The binder covered a mostly helical surface of a DUF1844 domain-containing protein from unclassified Hyphomicrobiales. Valine, leucine and methionine side chains lay there beside glycines, which leave shallow hollows in a helix face. Around them were serines, a threonine, acidic residues and a run of lysines and arginines.

Target sequence: MTENTNDKNAGWQIAVEALLIEMMLRSACSESDPQSALTSLGVLALDNIGNDEGEPKSQEKRDAVRVIGDLMRRAKEEMTALDP

The binder was a 68-residue minibinder that met this surface with its second and third helices.

Starting sequence: SNPVVEAVERLRGSGLSPEALVDELMDIIDLNAAIPDPADADEGYEAIHSFIRGVLSPAFADRFARLR

Backbone model:
């Protein structure tokens, strides 16, 4: 799926990220230590980024790790808000 | 003299818990995103990737076994 930069915050992108964060939270909160589970999910995703065979696309990999980092931060923030 | 490579090396020797290592790595990823020279950013990425695979993935290996 390809969208131009001006559509980055388009409704589709916002909806997909919101759903991903909710799924991350539901998966992590099913565990005995939800914060640790959330962290391990992010580490697994980060590990998988490097499994691509095409090493010349380093900019895409750098962008991907930053997106994963952002999703992890947002999911952790939501988890804290759910358990005040 | 790559600041990301140096930051990763400091993190490797830090003695932090696995979760704290991840939190610090997030800041290092942001630092690498700010590097303007693509060759330097690639060098930084390789250090980050090596740390994920060499340090973080083993630290969470039990949870990975359940997921895979």
């Amino acid at each position: 799926m390809t969208e131009n930069t001006n559509d980055k915050n388009a409704g589709w992108q916002i909806a997909v990220e919101a759903l991903l964060i909710e799924m991350m939270l539901r998966s992590a909160c099913s565990e005995s230590d939800p914060q640790s589970a959330l962290t391990s999910l992010g580490v697994l995703a980060l590990d998988n980024i490097g499994n691509d065979e095409g090493e010349p696309k380093s900019q895409e990999k750098r962008d991907a790790v930053r997106v994963i980092g952002d999703l992890m931060r947002r999911a952790k923030e939501e988890m804290t808000a759910l358990d005040p | 003299s790559n600041p990301v490579v140096e930051a990763v090396e400091r993190l490797r020797g830090s003695g932090l818990s696995p979760e704290a290592l991840v939190d610090e790595l997030m800041d290092i990823i942001d630092l690498n995103a700010a590097i303007p020279d693509p060759a330097d950013a690639d060098e930084g990425y390789e250090a980050i990737h090596s740390f994920i695979r060499g340090v973080l993935s083993p630290a969470f290996a039990d949870r990975f076994a359940r997921l895979r």

Nothing here was measured: the structures were computed, and every effect on binding is a prediction model's guess, presumably a reasonable one. Each trial altered the running best, initially the starting design. Residues belong to the binder unless marked as the target's.

Trial 1 made E19D+L67F. E19, in helix 2, hydrogen-bonded to target S36 and rested against target T39, while L67, at the end of helix 3, touched target L44. Predicted binding stayed about the same, and the starting design was kept. The shorter aspartate only grazed its old partners and F67 found no stable contact, but R63 gained a salt bridge to target E31 and contact with target A37. Those gains may have offset the losses.

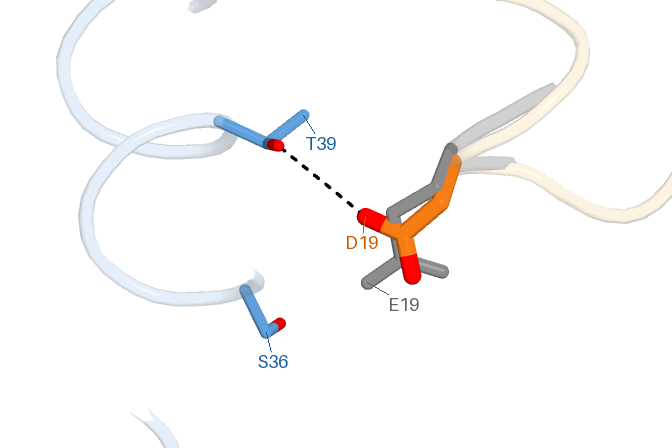
E19D beside target S36 and T39, with the old side chain in gray, the new one in orange and target residues in blue. Throughout, dashed lines are the polar contacts of just the one model drawn; the description keeps to bonds found in a majority of the models.

Trial 2 combined V22L+F60L. V22, in helix 2, touched target T39, and F60, in helix 3, covered target T39, S40 and V43. By the model, the variant was about as likely to bind as the running best, and it was set aside. L22 reached target V43 as well as T39, whereas L60 kept only target V43. Extra packing on one helix may have balanced reduced packing on the other.

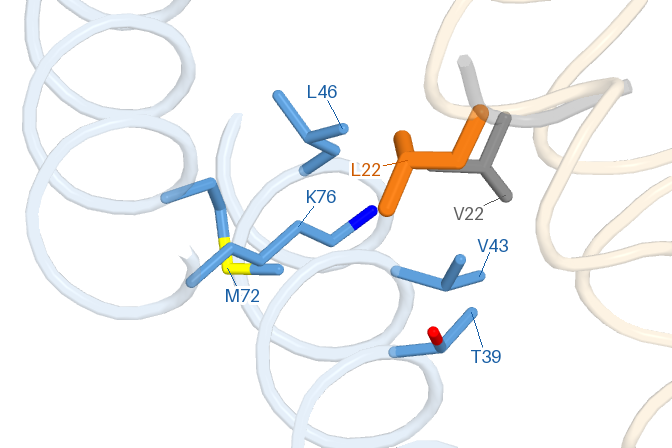
V22L among target T39, V43, L46, M72 and K76.

In trial 3, E19D+A41R changed the glutamate beside target S36 and T39 and a helix 3 alanine lying against target R62. The pair was predicted to impair binding severely and was dropped. The model could not place the binder reliably, so there were no new contacts to read. Since E19D had been tolerated in trial 1, suspicion fell on A41R, which would put a long, positive side chain against a target arginine.

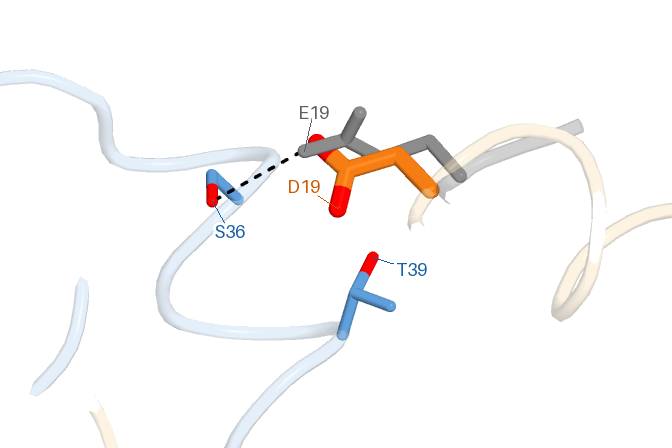
E19D next to target S36 and T39.

Trial 4 tested M26L. This helix 2 methionine lay over target G69 and M72 and had a backbone hydrogen bond with target R73. The substitution was predicted to improve binding, and the variant became the running best. Leucine preserved those contacts and added packing against target R73, while H49 gained a hydrogen bond to the backbone of target G50. Being branched and less flexible than methionine, leucine plausibly filled the hollow over the glycine with less freedom to lose on binding.

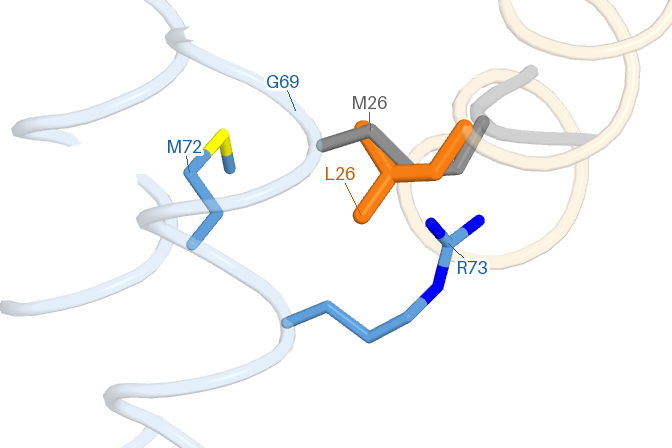
M26L against target G69, M72 and R73.

Trial 5 brought together D30Q+Y45F+I52M. D30, in helix 2, formed a salt bridge with target R73. In helix 3, Y45 lay against target K61, R62 and V65, and I52 against target L46 and D47. The model made this variant far less likely to bind, and it was discarded. No dependable arrangement emerged. Losing the charge, losing the tyrosine hydroxyl or lengthening residue 52 could each have contributed.

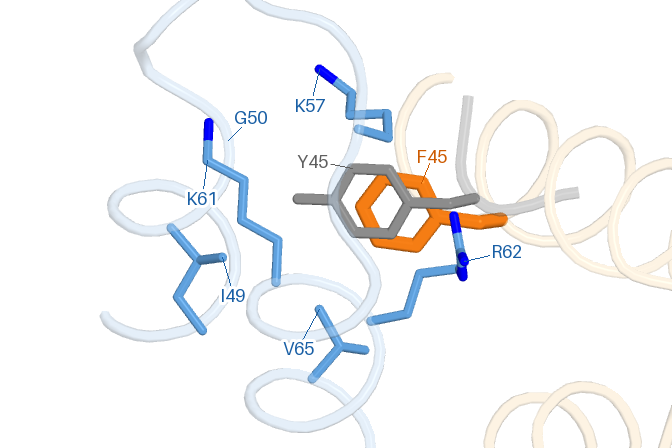
Y45F near target I49, K61, R62 and V65.

In trial 6, A33V enlarged a helix 2 alanine that touched target R66. This had little predicted effect on binding and was not retained. Valine met the same arginine. Elsewhere, R53 gained a hydrogen bond to target N51 and L67 reached target S40, while H49 lost its bond to target G50. The position seemed to have room for extra bulk but little use for it.

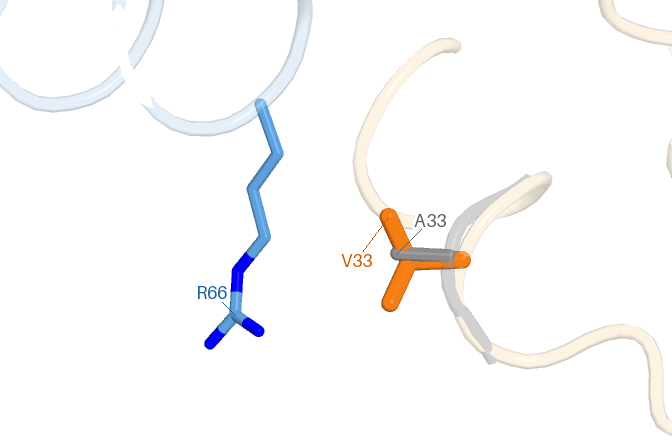
A33V beside target R66.

Trial 7 made S57L+R63E in helix 3. S57 hydrogen-bonded to target D47. R63 formed a salt bridge with target E31, hydrogen-bonded to target S36 and lay along target S36, A37 and S40. Together the substitutions were predicted to impair binding greatly, and neither was kept. The binder's placement became uncertain. Glutamate at 63 might have repelled target E31, and leucine could not supply the serine's hydrogen bond, but the trial did not separate these effects.

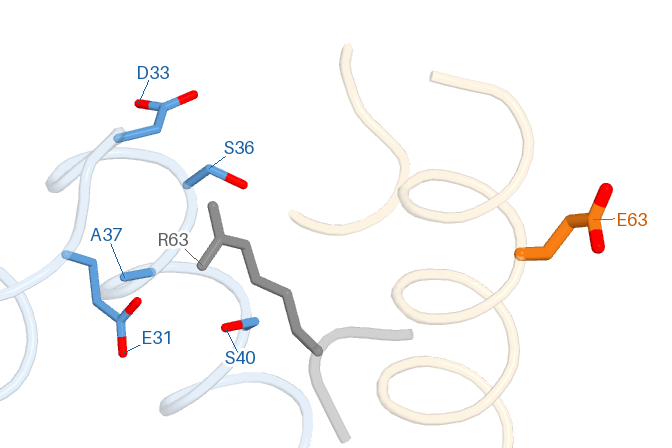
R63E, with the variant laid onto the earlier design's pose, near target E31, D33, S36, A37 and S40.

Trial 8 made E19N+V22F in helix 2. In the running best, E19 only brushed target S36, T39 and K76, and V22 touched target T39. The variant was more likely to bind, by the model, and took over as the running best. N19 hydrogen-bonded to target S36 and T39, and F22 spread across target T39, G42, V43, L46, M72 and K76. F60 also reached target S36, although I29 left target R66 and H49 and R63 lost hydrogen bonds. The ring probably filled space between the target helices that valine could not reach, but the asparagine may have shared the credit.

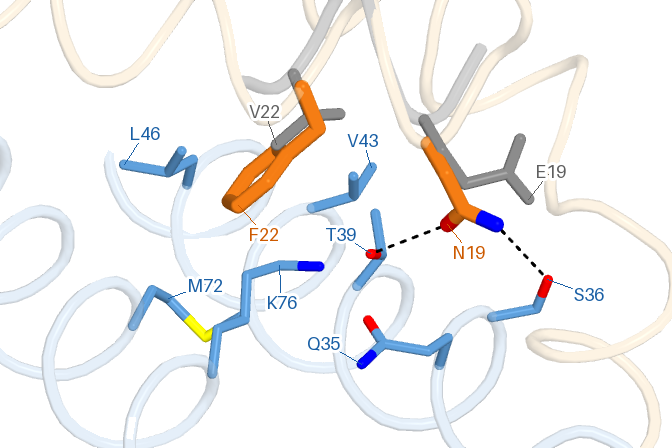
V22F and E19N among target S36, T39, V43, L46, M72 and K76.

Trial 9 tested D23G+F60Y+F64L. D23, in helix 2, made a salt bridge with target K76. F60 covered target S36, T39, S40 and V43, and F64, a turn further along, met target S40, V43 and L44. Binding was predicted to be roughly unchanged, so the running best stood. Y60 preserved the ring's contacts, but G23 and L64 had no lasting partners, and N19 lost its bond to target T39. The contacts did not explain why these losses cost so little.

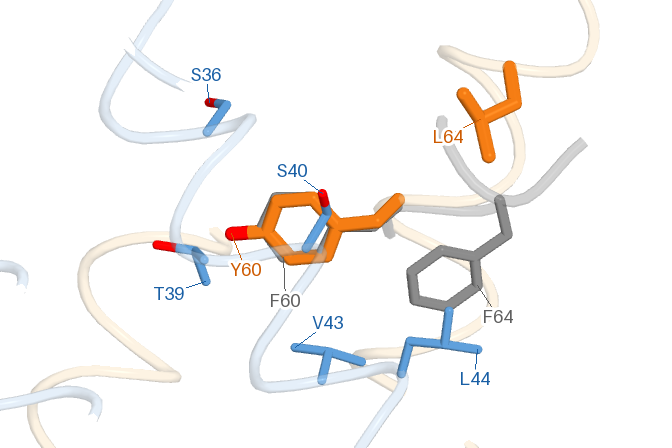
F60Y and F64L along target S36, T39, S40, V43 and L44.

In trial 10, I52V+F60Y+R63Q altered the isoleucine on target L46 and D47, the ring on target S36, T39, S40 and V43, and the arginine paired with target E31. The model found binding about equally likely, and the variant was left behind. V52 and Y60 held their predecessors' contacts, Q63 touched only target S40, and N19 again lost its bond to target T39. Apparently a smaller branched residue sufficed at 52, and the salt bridge was dispensable.

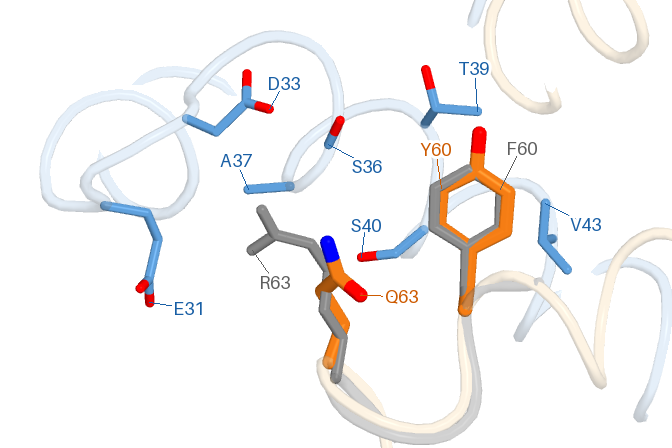
F60Y and R63Q near target E31, S36, T39, S40 and V43.

Trial 11 isolated R63A, removing the side chain that paired with target E31 and lay along target S36, A37 and S40. Predicted binding hardly moved, and the running best kept its arginine. Alanine made no persistent contact. R63 therefore seemed to contribute little overall, perhaps because water competes well for a salt bridge at the edge of an interface.

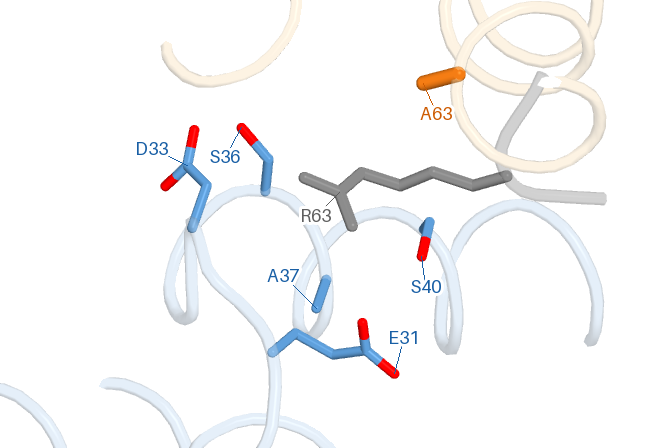
R63A near target E31, D33, S36, A37 and S40.

Trial 12 combined H49Q+I52V+S57M along helix 3. H49 rested on target G50, I52 touched target L46 and D47, and S57 hydrogen-bonded to target D47. The set was predicted to improve binding and was carried forward in the new running best. Q49 hydrogen-bonded to the backbone of target L46, V52 kept the isoleucine's partners, and M57 stretched over target V43, L44 and D47. Meanwhile F22 left target L46, and R53 lost its bond to the backbone of target D47. As I52V had appeared in a neutral variant, the methionine's nonpolar packing and the glutamine's hydrogen bond were the likelier causes, though neither was tested alone.

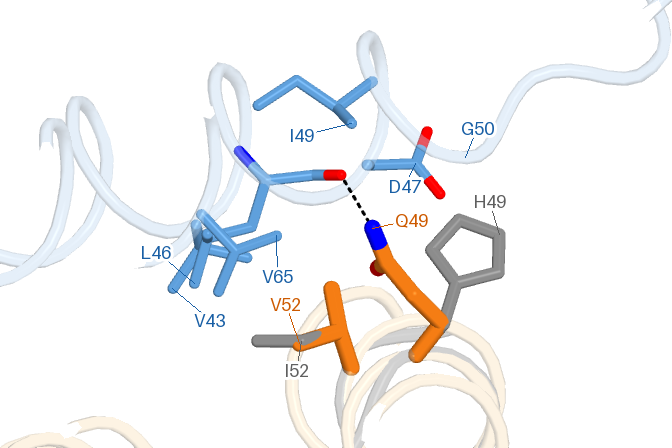
H49Q and I52V near target V43, L46, D47, G50 and V65.

Trial 13 made F22S+Y45Q+F60Q. F22 lay across target T39, G42, V43, M72 and K76, Y45 across target K61, R62 and V65, and F60 across target S36, T39, S40 and V43. By the model, the result was much less likely to bind, and it was rejected. S22 scarcely reached the target, Q45 lost target K61, and Q60 met only target S40, with which it formed hydrogen bonds. Q49 also lost its bond to the target backbone. The new polar contacts probably could not replace the surface that the rings had collectively buried.

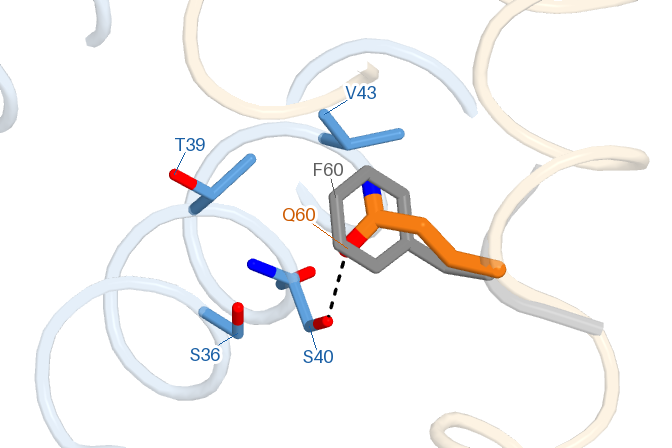
F60Q beside target S36, T39, S40 and V43.

In trial 14, M57L+R63A replaced the methionine on target V43, L44 and D47 and the arginine on target E31, S36 and A37. The pair was predicted to impair binding sharply and went no further. The binder adopted a different placement, with L57 on target L20 and A63 on target L44. R63A alone had been neutral in an earlier design, and leucine at 57 had also featured in trial 7. This suggested that leucine's branched shape fitted poorly where serine and methionine were accommodated, although a joint effect with position 63 remained possible.

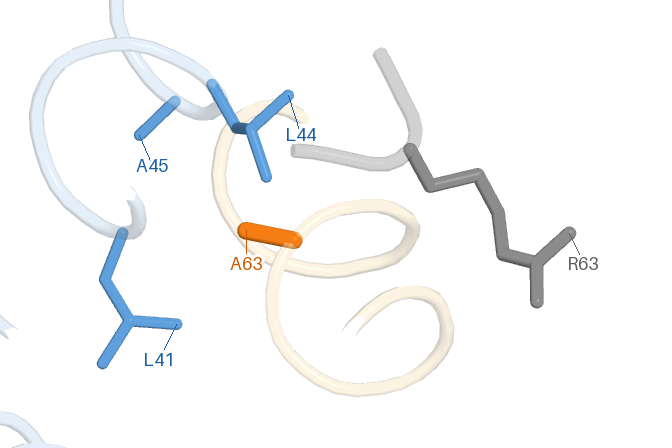
R63A, with the old binder laid onto the new pose, near target L41, L44 and A45.

Trial 15 tested R53G at a helix 3 arginine that by then only skimmed target D47. The variant was about as likely to bind, by the model, and was not adopted. Glycine stayed in marginal contact with that aspartate, and D42 gained a hydrogen bond to target S58. Although R53 had formed a salt bridge in the starting design, it seemed to have little left to contribute here.

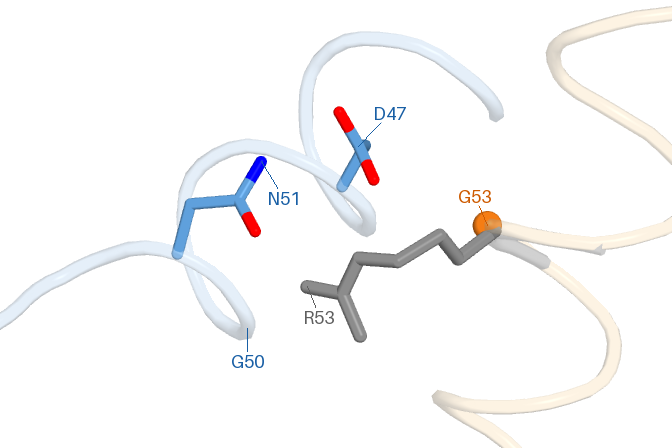
R53G near target D47, G50 and N51.

Trial 16 made I29K+V52R+M57N. I29, in helix 2, touched target V65, V52 sat on target L46 and D47, and M57 covered target V43, L44 and D47. The model predicted that these substitutions would impair binding heavily, so the running best stayed. It offered no trustworthy structure for the complex. A likely cause was that charged and polar groups must shed water to lie on nonpolar surface, and get little in return.

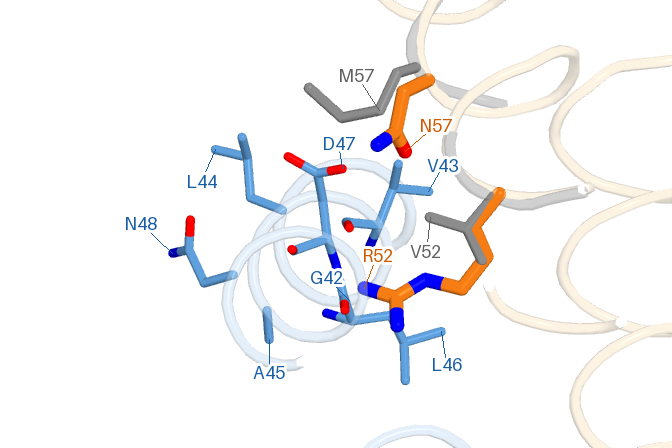
M57N and V52R, with the variant laid onto the earlier design's pose, near target V43, L44, L46 and D47.

Trial 17 combined P38D+V52W+F64P in helix 3. P38 just reached target R62, V52 touched target L46 and D47, and F64 lay on target S40, V43 and L44. Binding became far less likely, by the model, and the variant was dropped. D38 formed a salt bridge with target R62, and W52 met target L46 and V65. However, P64 had no stable partner, Q49 lost its hydrogen bond and R63 its salt bridge. Proline may have disrupted the end of the helix, or tryptophan may have crowded the interface. Lost packing at 64 seemed insufficient by itself, given trial 9.

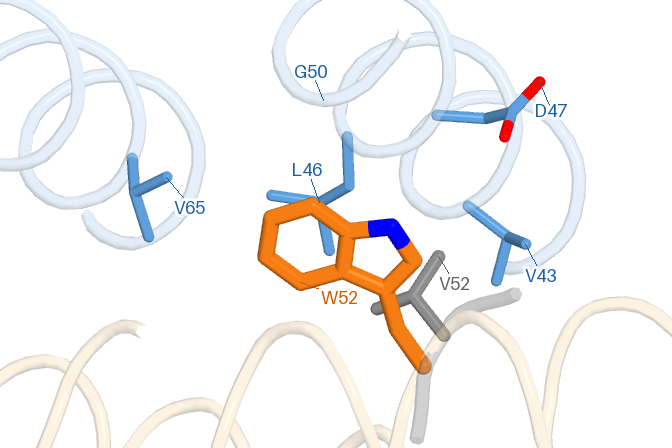
V52W among target V43, L46, D47, G50 and V65.

In trial 18, D23F replaced the aspartate that lay against target K76 and paired with its charge. The substitution was predicted to leave binding much as it was, and it was not kept. F23 touched target M72 and K76. Nearby, F22 exchanged target K76 for target L46, L26 lost target M72, and I29 and D30 regained target R66. The ring seemed mainly to redistribute contacts among its neighbors.

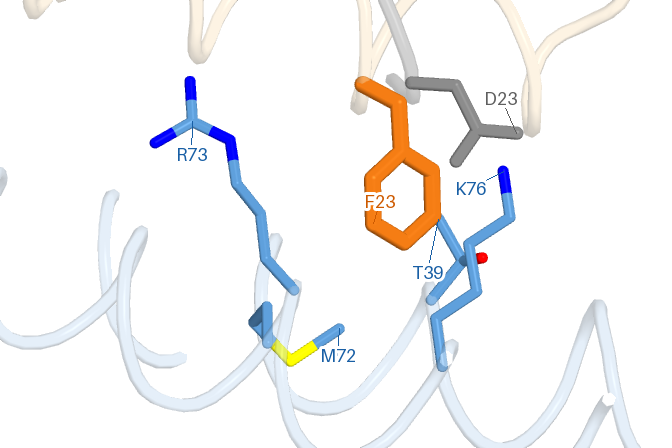
D23F near target T39, M72, R73 and K76.

Trial 19 made F22I+L26E. F22 spanned target T39, G42, V43, M72 and K76, and L26 lay over target G69, M72 and R73. This variant was far less likely to bind, by the model, and was discarded. I22 kept only target T39 and M72. E26 stayed on target R73 and formed a salt bridge with target K76, but left target G69 and M72. The new charge pair probably could not make up for the reduced nonpolar packing at both positions.

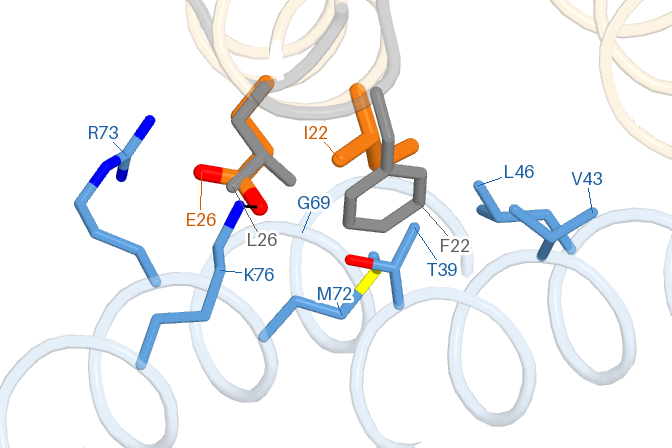
F22I and L26E among target T39, V43, G69, M72, R73 and K76.

The best design overall came from trial 12 and carried E19N+V22F+M26L+H49Q+I52V+S57M. By the model, it was far more likely to bind than the starting design, and its interface was predicted with confidence.

Final sequence: SNPVVEAVERLRGSGLSPNALFDELLDIIDLNAAIPDPADADEGYEAIQSFVRGVLMPAFADRFARLR

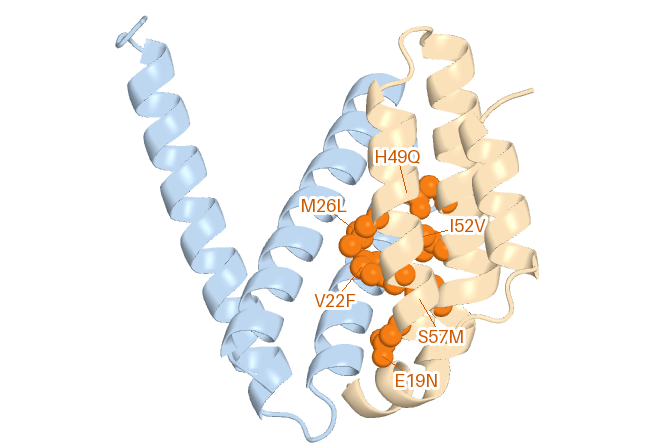
The whole final complex, with the target in pale blue, the binder in pale orange and side chains that differ from the start as orange spheres.

The predictions favored a binder that covered the target's nonpolar surface with well-fitted hydrophobic side chains. On helix 2, that meant phenylalanine at 22, reaching from target V43 to target M72, and leucine at 26 over target G69. On helix 3, it meant valine or isoleucine at 52 against target L46, methionine at 57 across target V43 and L44, and a sizeable side chain at 60, where phenylalanine, tyrosine and, in an early variant, leucine were tolerated. The favored design also had neutral amides at 19 and 49 for hydrogen bonding, tyrosine at 45 against target V65, and aspartates at 27, 30 and 42 facing target arginines. Positions 23, 33, 53 and 63 accepted some substitutions with little predicted effect.

The predictions disfavored variants that put polar or charged residues at the packing positions, or like charges opposite target R62 or E31. They also disfavored those with leucine at 57, and the one combining tryptophan at 52 with proline at 64. Each of these warnings came from substitutions made together, so it applies more firmly to the combination than to any single residue.